Biochemist: The target is a PadR family transcriptional regulator from Alphaproteobacteria: MLRNRKLSNPSRIILAAMLGRRSEWPHGYELSKATGVGFGTLYPLLMRLEERGFLEARWLESSDGGRPPRHAYRLTNAGVELARVNPPDETRRPASNAIGMTS

The starting binder is an antibody Fv: VH: EVQLQQSGTVLARPGTSVKMSCKASGYTFKNFWYHWVKQRPGQGLEWIGSIFPALGATNYKQKFKGKAKLTAVTSASTAYMEVNSLTNEDSAVYYCTRGNGNRSLLYWGQGTLVTVSA VL: DIQMTQTTSSLSASLGDRVTIGCRASQDVSKYLNWYQQKPDGAVRLLIYYANKLQSGVPSRFSGSGSGTHFSLTISNLEQEDIGTYFCHQDDSDPLTFGSGTKLEIK

Predicted complex (target, then binder):
Amino acid sequence: MLRNRKLSNPSRIILAAMLGRRSEWPHGYELSKATGVGFGTLYPLLMRLEERGFLEARWLESSDGGRPPRHAYRLTNAGVELARVNPPDETRRPASNAIGMTS
Amino acid sequence: EVQLQQSGTVLARPGTSVKMSCKASGYTFKNFWYHWVKQRPGQGLEWIGSIFPALGATNYKQKFKGKAKLTAVTSASTAYMEVNSLTNEDSAVYYCTRGNGNRSLLYWGQGTLVTVSA
Amino acid sequence: DIQMTQTTSSLSASLGDRVTIGCRASQDVSKYLNWYQQKPDGAVRLLIYYANKLQSGVPSRFSGSGSGTHFSLTISNLEQEDIGTYFCHQDDSDPLTFGSGTKLEIK
């Protein structure tokens, strides 16, 4: 029985981008650029996906100056399955990708 | 439904370059991986690489790094591949294909035939 | 790179036959294995994804099985339109790789 109603399109886009590079560890900034979702909305989505076991997070540190440490994310096997069955919306809705705040 | 329309047949001389296109019809072009696949006459399918237009991210099979260049113009809903330094080994049909949010290749263009001859 | 092997390069069968095409991966790809049909005119379509999931619009006489390193595509009740070349394809890791293809002819 399905318990979740549906994933938001930003979540589906995040999953799609990560699925095409399963072995890579994108940072939140790269995912924000891909989805057009600001950090204030993006990081709660990533946290919820991690809490539910669909992502793993890793603290990437730069050994040589220049790069601050930051969270990087990778799909778990369960996340791959979630991505596979939840592709991004194919119809273009200009307002639907401008994420609204629910709070 | 996504449709992928590829550019027409190219007759090219060795040592030149070709840039071919793959136009998607649909409103969500930038949020999918677009793949390019090579097929020489009488041979199988060989993956070249992929691009995610929203990120500008690319993946390449090692033998095609420096040989093929993948780009995309989101405002035109079009992916491009440029193959440089053409030789007879580059004579092939080149397919553009898109996944359905996953890595299985659901939508296929009709292919672009490139013939390289002196 | 993961090598995908289809040892049968061509086969000939009669209408109504049941045919099975095999595919082997050089390392475990779990169920990240797909099957494509290429028609004689060059058109390619996805038949099976995730080893055994039938793509929408594909006739149910096509089925896939296997996981890990050994996979098969089965076509039951072979029809004239099934002429073409069948490729397996792993999408577990880059580079994505295809089998060499199995050409199916109907006698």

Where do they meet?

Structural biologist: All structures and outcomes here come from a model, with nothing measured. Numbering is sequential along each chain; binder residues are marked VH or VL, and unmarked ones are the target's. VH covers the helix from I13 to G20 and reaches A34 and the loop from P87 to R92. VL meets R22 and the helix carrying E81 and R84. Each variant is compared with its parent, the best design so far.

Biochemist: Does VH R98→V reduce binding to the target?

Structural biologist: Yes, predicted binding falls sharply. In the parent, this CDR-H3 arginine forms a salt bridge with E90. The variant cannot be placed reliably, but valine is short and uncharged, so losing that pairing is a likely cause.

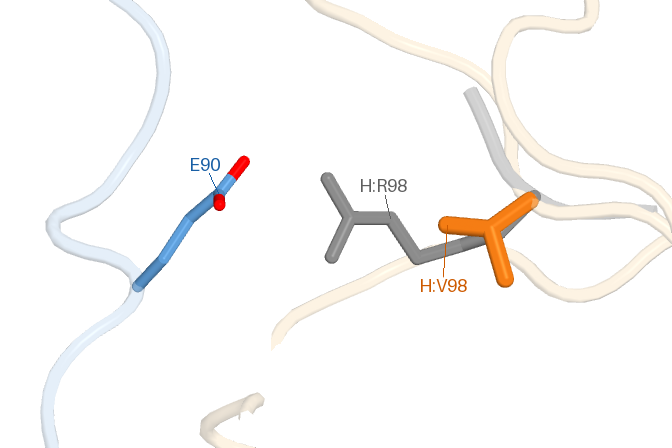
VH R98→V laid onto the parent's pose near E90, with the old side chain gray, the new one orange and target residues blue. Each close-up shows one of several predicted models, with close polar atoms joined by dashes; a bond that most other predictions lack is treated as absent in the text.

Biochemist: If the binder carried VH F52→I, would its binding get stronger?

Structural biologist: No, it is predicted to weaken greatly instead. The CDR-H2 phenylalanine rests on A16 and A17, and with isoleucine no dependable arrangement emerges. Both are hydrophobic, so shape probably matters: a flat ring may cover those small alanines better than a branched chain.

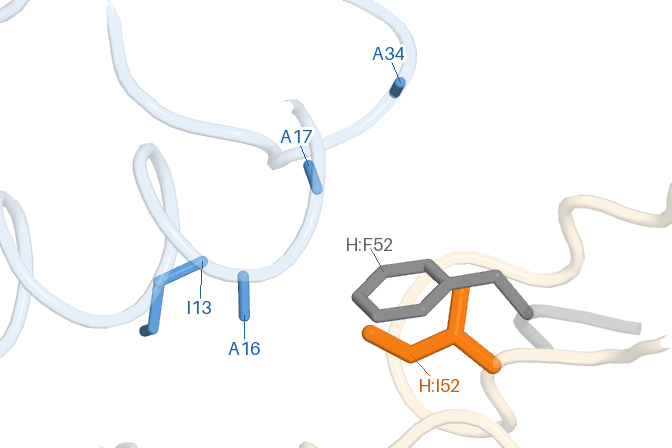
VH F52→I beside I13, A16, A17 and A34.

Biochemist: Do VH G101→Y and VL Y32→F together weaken the interaction?

Structural biologist: Yes, the modelled interaction is far weaker, and its geometry uncertain. The CDR-H3 glycine grazes A16, L19, A83, P87 and P88, perhaps leaving no room for a ring. The CDR-L1 tyrosine lies against V80 and hydrogen-bonds to E81, a bond phenylalanine's side chain cannot make. Either swap could be responsible.

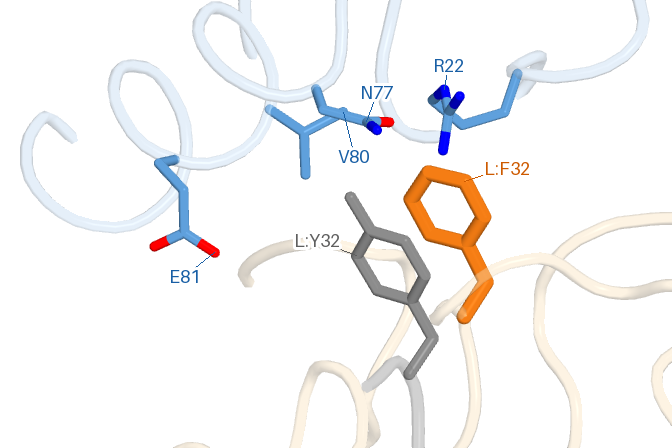
VL Y32→F beside R22, N77, V80 and E81.

Biochemist: Does VH Y27→K reduce binding?

Structural biologist: No, predicted binding holds, though without a gain the parent stays. This CDR-H1 tyrosine leans on T91 and R92. Lysine keeps only R92, and VH Y107 loses its hydrogen bond to E90, apparently at little cost.

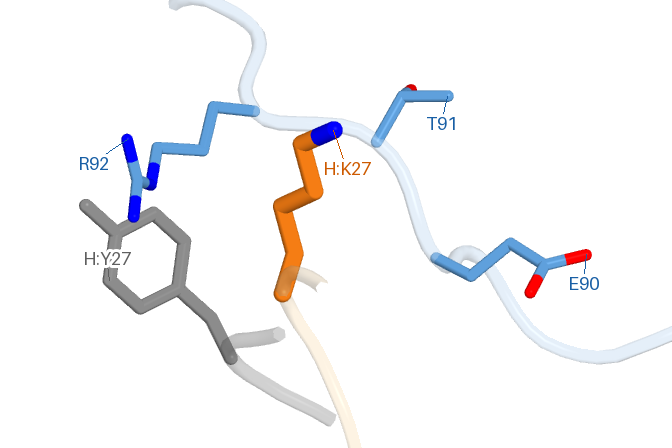
VH Y27→K near E90, T91 and R92.

Biochemist: With VH R103→Y and VL D92→N, would binding get stronger?

Structural biologist: Yes, it is predicted to strengthen, and this becomes the parent. The CDR-H3 arginine touched L19 and hydrogen-bonded to the G20 backbone. Tyrosine keeps L19 while lying against R84 and hydrogen-bonding to it. In CDR-L3, asparagine gives up the salt bridge to R22 but retains the backbone hydrogen bond, and VH L55 leaves E30. Removing a positive charge near the target's arginines may help, but neither swap can be credited alone.

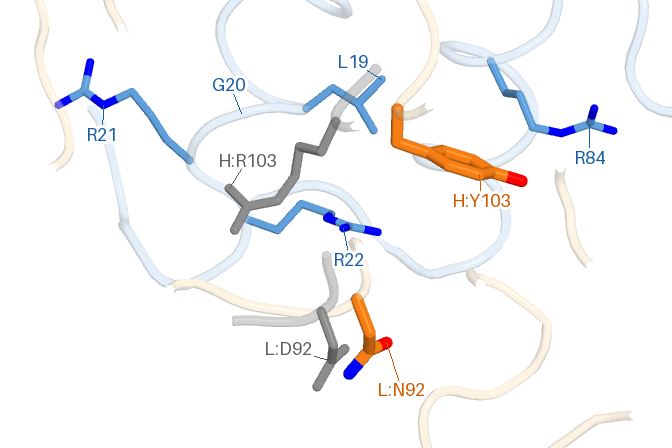
VH R103→Y and VL D92→N among L19, G20, R21, R22 and R84.

Biochemist: Does VH N31→Y weaken the interaction?

Structural biologist: No, the computed interaction tightens, and the swap is carried forward. Both residues sit against I13 and P88 from CDR-H1, while VL Y50 loses its hydrogen bond to E81. The contacts reveal no new partner to explain the gain; perhaps polar asparagine simply suits this hydrophobic patch poorly.

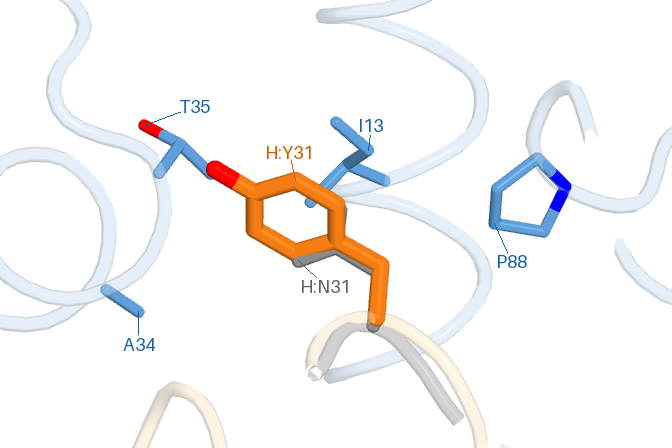
VH N31→Y near I13, A34, T35 and P88.

Biochemist: Does VH N102→Y reduce binding to the target?

Structural biologist: No, it greatly increases predicted binding, giving a new parent. This CDR-H3 asparagine lay against R84, hydrogen-bonding to it through its own backbone. Tyrosine settles on L19 and G20 instead. VH R98 and VH Y107 also close in on E90, while VH F52 loses A16. Glycine leaves the helix surface exposed, so a broad ring plausibly fits there beside the leucine.

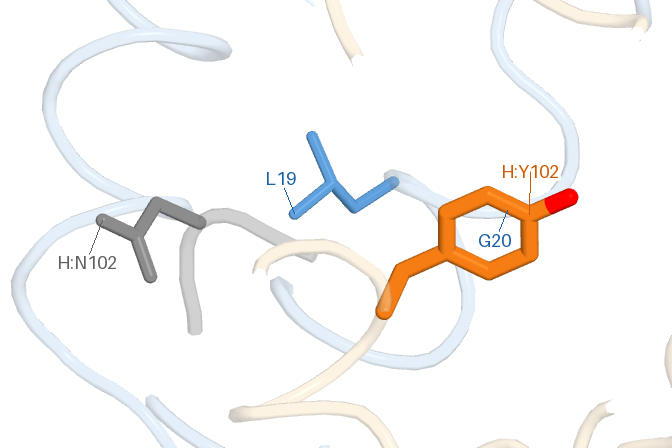
VH N102→Y at L19 and G20, with the old binder laid onto the new pose.

Biochemist: If the binder carried VH Y27→D, would it bind more strongly?

Structural biologist: No, binding is expected to stay about the same, so the parent stands. Tyrosine here touches R92 and makes a backbone hydrogen bond to it. Aspartate finds no lasting partner despite its complementary charge. VH R98 and VH Y107 lose their packing against E90, and VL Y32 its bond to E81, with little apparent consequence.

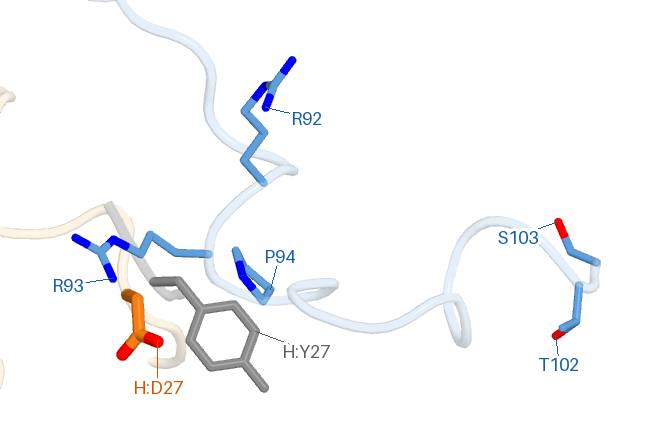
VH Y27→D near R92, R93 and P94.

Biochemist: Does VH Y103→K weaken the interaction?

Structural biologist: Yes, it weakens the predicted interaction. The parent's tyrosine spans L19 and R84 and now hydrogen-bonds to R22. Lysine keeps only L19, and VH R98 sits less snugly against E90. A neutral ring seems to suit the space between these target arginines better than a flexible positive chain.

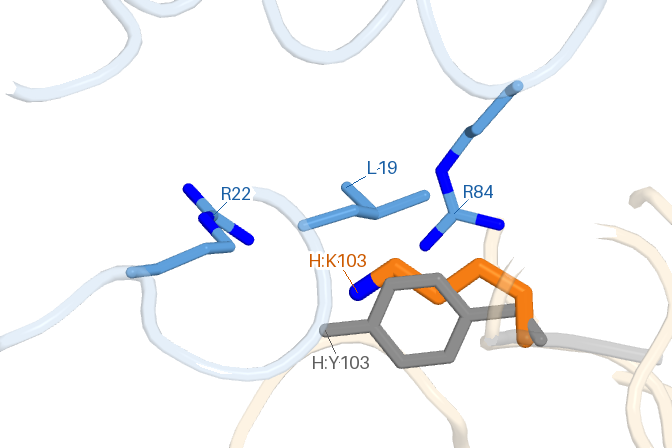
VH Y103→K among L19, R22 and R84.

Biochemist: Do VL D91→S and VL N92→W reduce binding?

Structural biologist: Yes, modelled binding drops steeply. Serine preserves the aspartate's backbone hydrogen bond to R84 but loses its salt bridge. Tryptophan keeps the backbone bond to R22 and adds one to R84, while VH R98 and VH Y107 loosen around E90. The missing charge is a plausible cause, but so is the added bulk in CDR-L3.

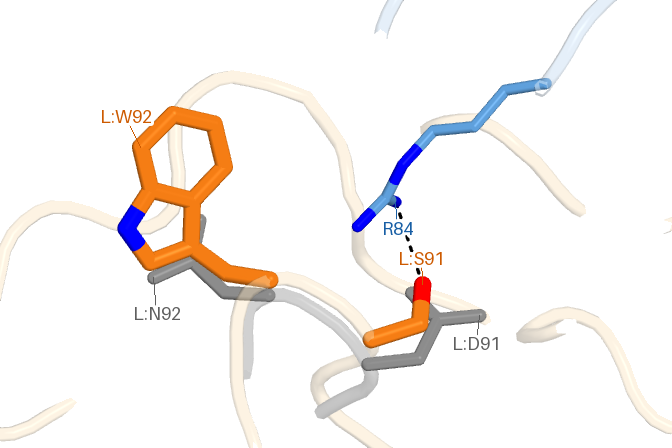
VL D91→S and VL N92→W beside R84.

Biochemist: Would VH A57→L with VL Y32→T make binding stronger?

Structural biologist: No, it is predicted to weaken instead. In CDR-H2, leucine rests on R21, which alanine only brushed. Threonine keeps the tyrosine's contact with R84 but loses its hydrogen bond to E81. Elsewhere, VL Y50 bonds to E81, VH W33 gains contact with A17, and VH Y107 loses its packing against E90. These mixed changes don't single out either swap.

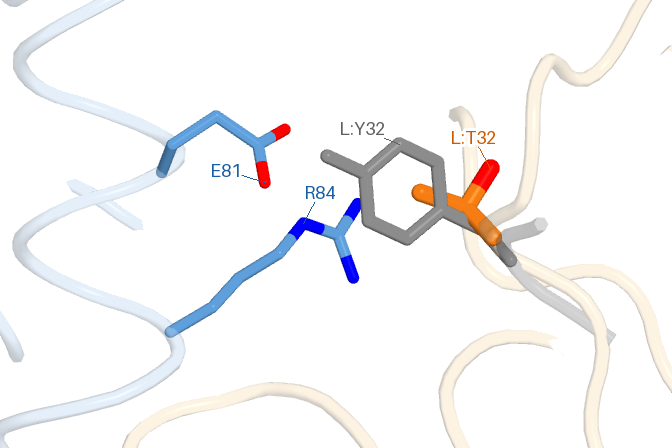
VL Y32→T beside E81 and R84.

Biochemist: Does VH G101→F weaken the interaction?

Structural biologist: Yes, severely, in the prediction. Glycine skims A16, P87 and P88, whereas phenylalanine presses on P87. VH F52 regains A16, but VH Y103 loses its bond to R22 and VH R98 its packing against E90. Together with the earlier tyrosine variant, this suggests that CDR-H3 needs glycine's small size or backbone freedom here.

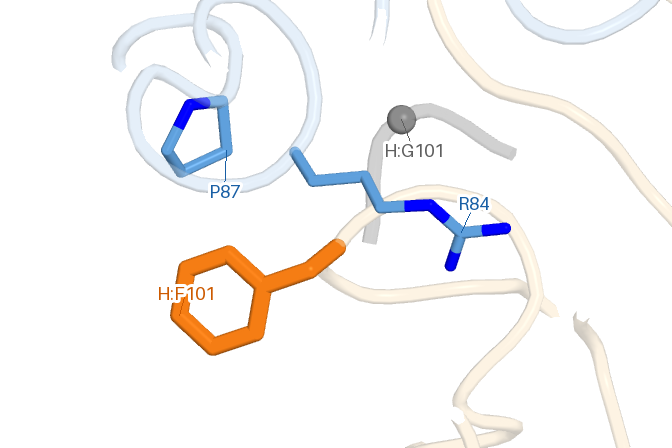
VH G101→F near R84 and P87, with the old binder laid onto the new pose.

Biochemist: Does VL N92→S reduce binding?

Structural biologist: No, computed binding holds, and the parent is retained. Both residues hydrogen-bond to R22 through their backbone, which probably explains why one small polar side chain can replace the other.

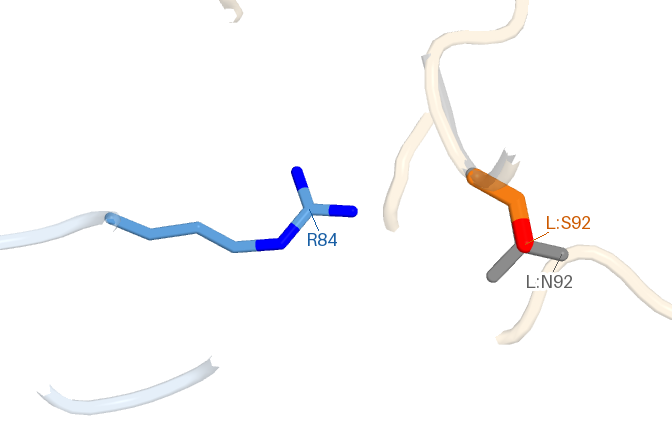
VL N92→S shown with R84.

Biochemist: If the binder carried VH N59→Y, would binding get stronger?

Structural biologist: No, it is expected to become much weaker. This CDR-H2 asparagine hydrogen-bonds to the G20 backbone; tyrosine loses that bond and merely grazes S23. The short amide seems to have just the reach that this backbone group requires.

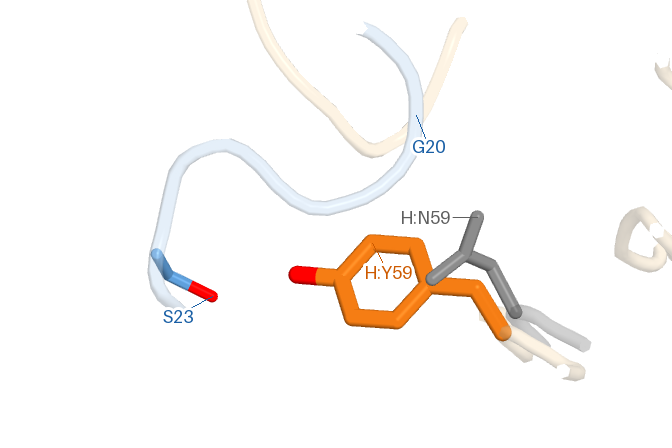
VH N59→Y near G20 and S23.

Biochemist: Does VH Y27→E weaken the interaction?

Structural biologist: No, the modelled interaction is essentially unaffected, and the parent stays. Glutamate only brushes R92, giving up the tyrosine's packing and backbone bond. As with aspartate, VH R98 and VH Y107 loosen around E90 and VL Y32 loses its bond to E81. Even the longer acid forms no salt bridge.

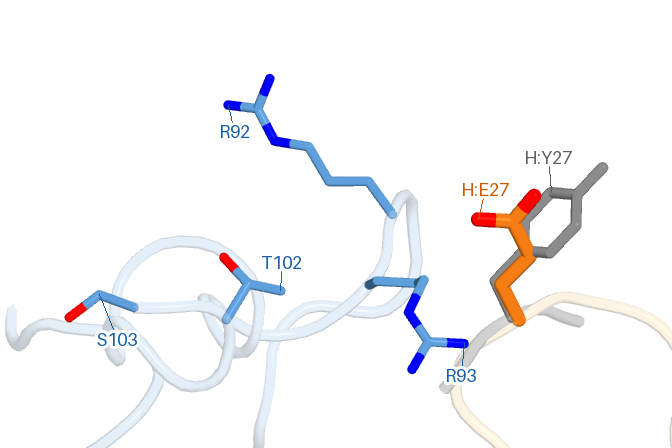
VH Y27→E near R92, R93, T102 and S103.

Biochemist: Do VH Y31→I and VL Y32→E reduce binding?

Structural biologist: Yes, they greatly reduce predicted binding. In this parent, VH Y31 covers I13 and T35 and hydrogen-bonds to the T35 backbone; isoleucine retains only I13. Glutamate stays against R84 and gains a salt bridge to it, but loses the bond to E81, and VH R98 loses its packing against E90. Repulsion from E81 might outweigh the new bridge, though the swaps' effects cannot be separated.

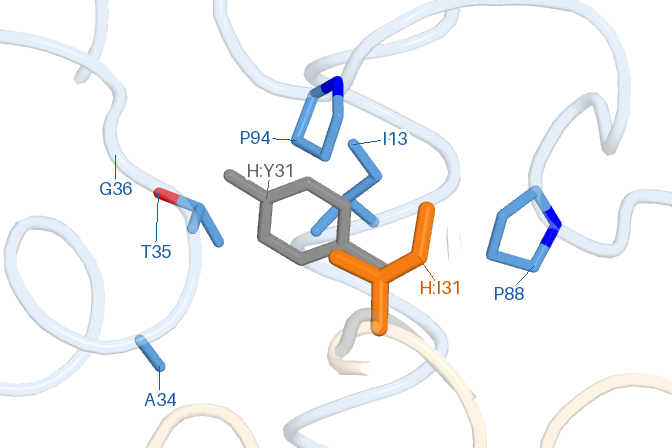
VH Y31→I near I13, T35 and P88.

Biochemist: With VH Y27→F, would binding get stronger?

Structural biologist: No, predicted binding stays about the same, so the swap is not kept. Phenylalanine loses the tyrosine's hold on R92 and makes no persistent target contact, again suggesting that this position contributes little.

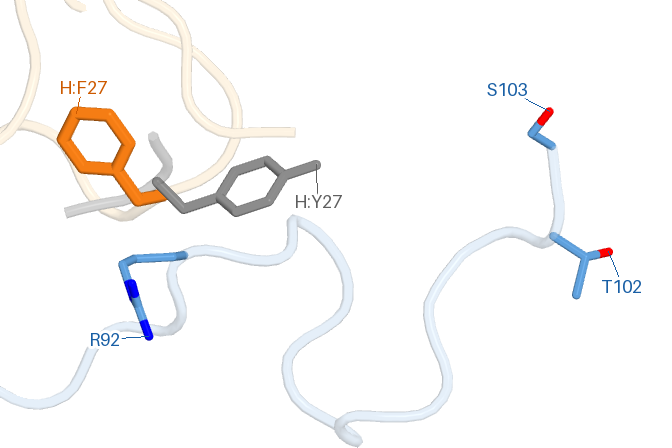
VH Y27→F near R92, T102 and S103.

Biochemist: Does VH Y31→A weaken the interaction?

Structural biologist: No, the computed interaction is essentially unchanged, and the parent remains. Alanine keeps I13 but loses the packing and hydrogen bond at T35, and VH R98 loosens against E90. The ring therefore seems dispensable in this parent, and its earlier benefit may have come from removing asparagine.

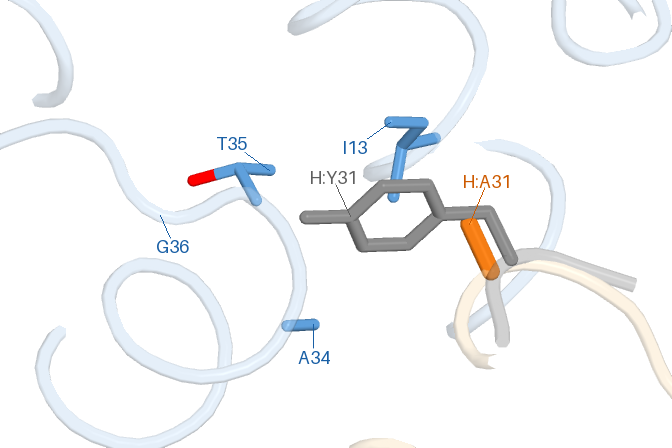
VH Y31→A near I13, A34, T35 and G36.

Biochemist: Which design comes out best overall?

Structural biologist: The one carrying VH N31→Y, VH N102→Y, VH R103→Y and VL D92→N. Its interface is confidently modelled, and it is predicted to bind far better than the start: VH: EVQLQQSGTVLARPGTSVKMSCKASGYTFKYFWYHWVKQRPGQGLEWIGSIFPALGATNYKQKFKGKAKLTAVTSASTAYMEVNSLTNEDSAVYYCTRGNGYYSLLYWGQGTLVTVSA VL: DIQMTQTTSSLSASLGDRVTIGCRASQDVSKYLNWYQQKPDGAVRLLIYYANKLQSGVPSRFSGSGSGTHFSLTISNLEQEDIGTYFCHQDNSDPLTFGSGTKLEIK

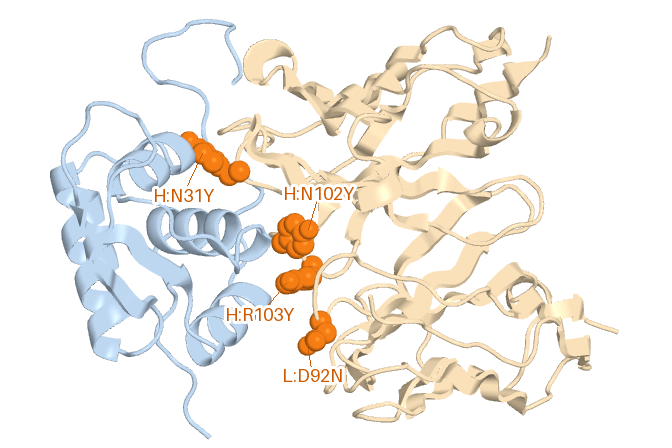
The whole final complex, with the target pale blue, the binder pale orange and side chains that differ from the start as orange spheres.

Biochemist: So what does this target want from a binder?

Structural biologist: The predictions favor aromatic rings along the helix from A16 to G20: tyrosines at VH 102 and VH 103, and phenylalanine at VH 52. VH W33 also lies there, though no variant changes it. They favor specific polar partners around that patch, with VH N59 on the G20 backbone, VH R98 paired with E90 and, less certainly, VL D91 paired with R84.

There is more freedom at the edges. VH 27 accepts aromatic residues or either charge, VH 31 takes tyrosine or alanine, and VL 92 takes asparagine or serine.

The predictions argue against a ring at VH 101 or VH 59, lysine at VH 103, valine at VH 98 and isoleucine at VH 52. Keeping VL Y32 looks prudent too, since every variant replacing it fares worse, although each also carries another swap.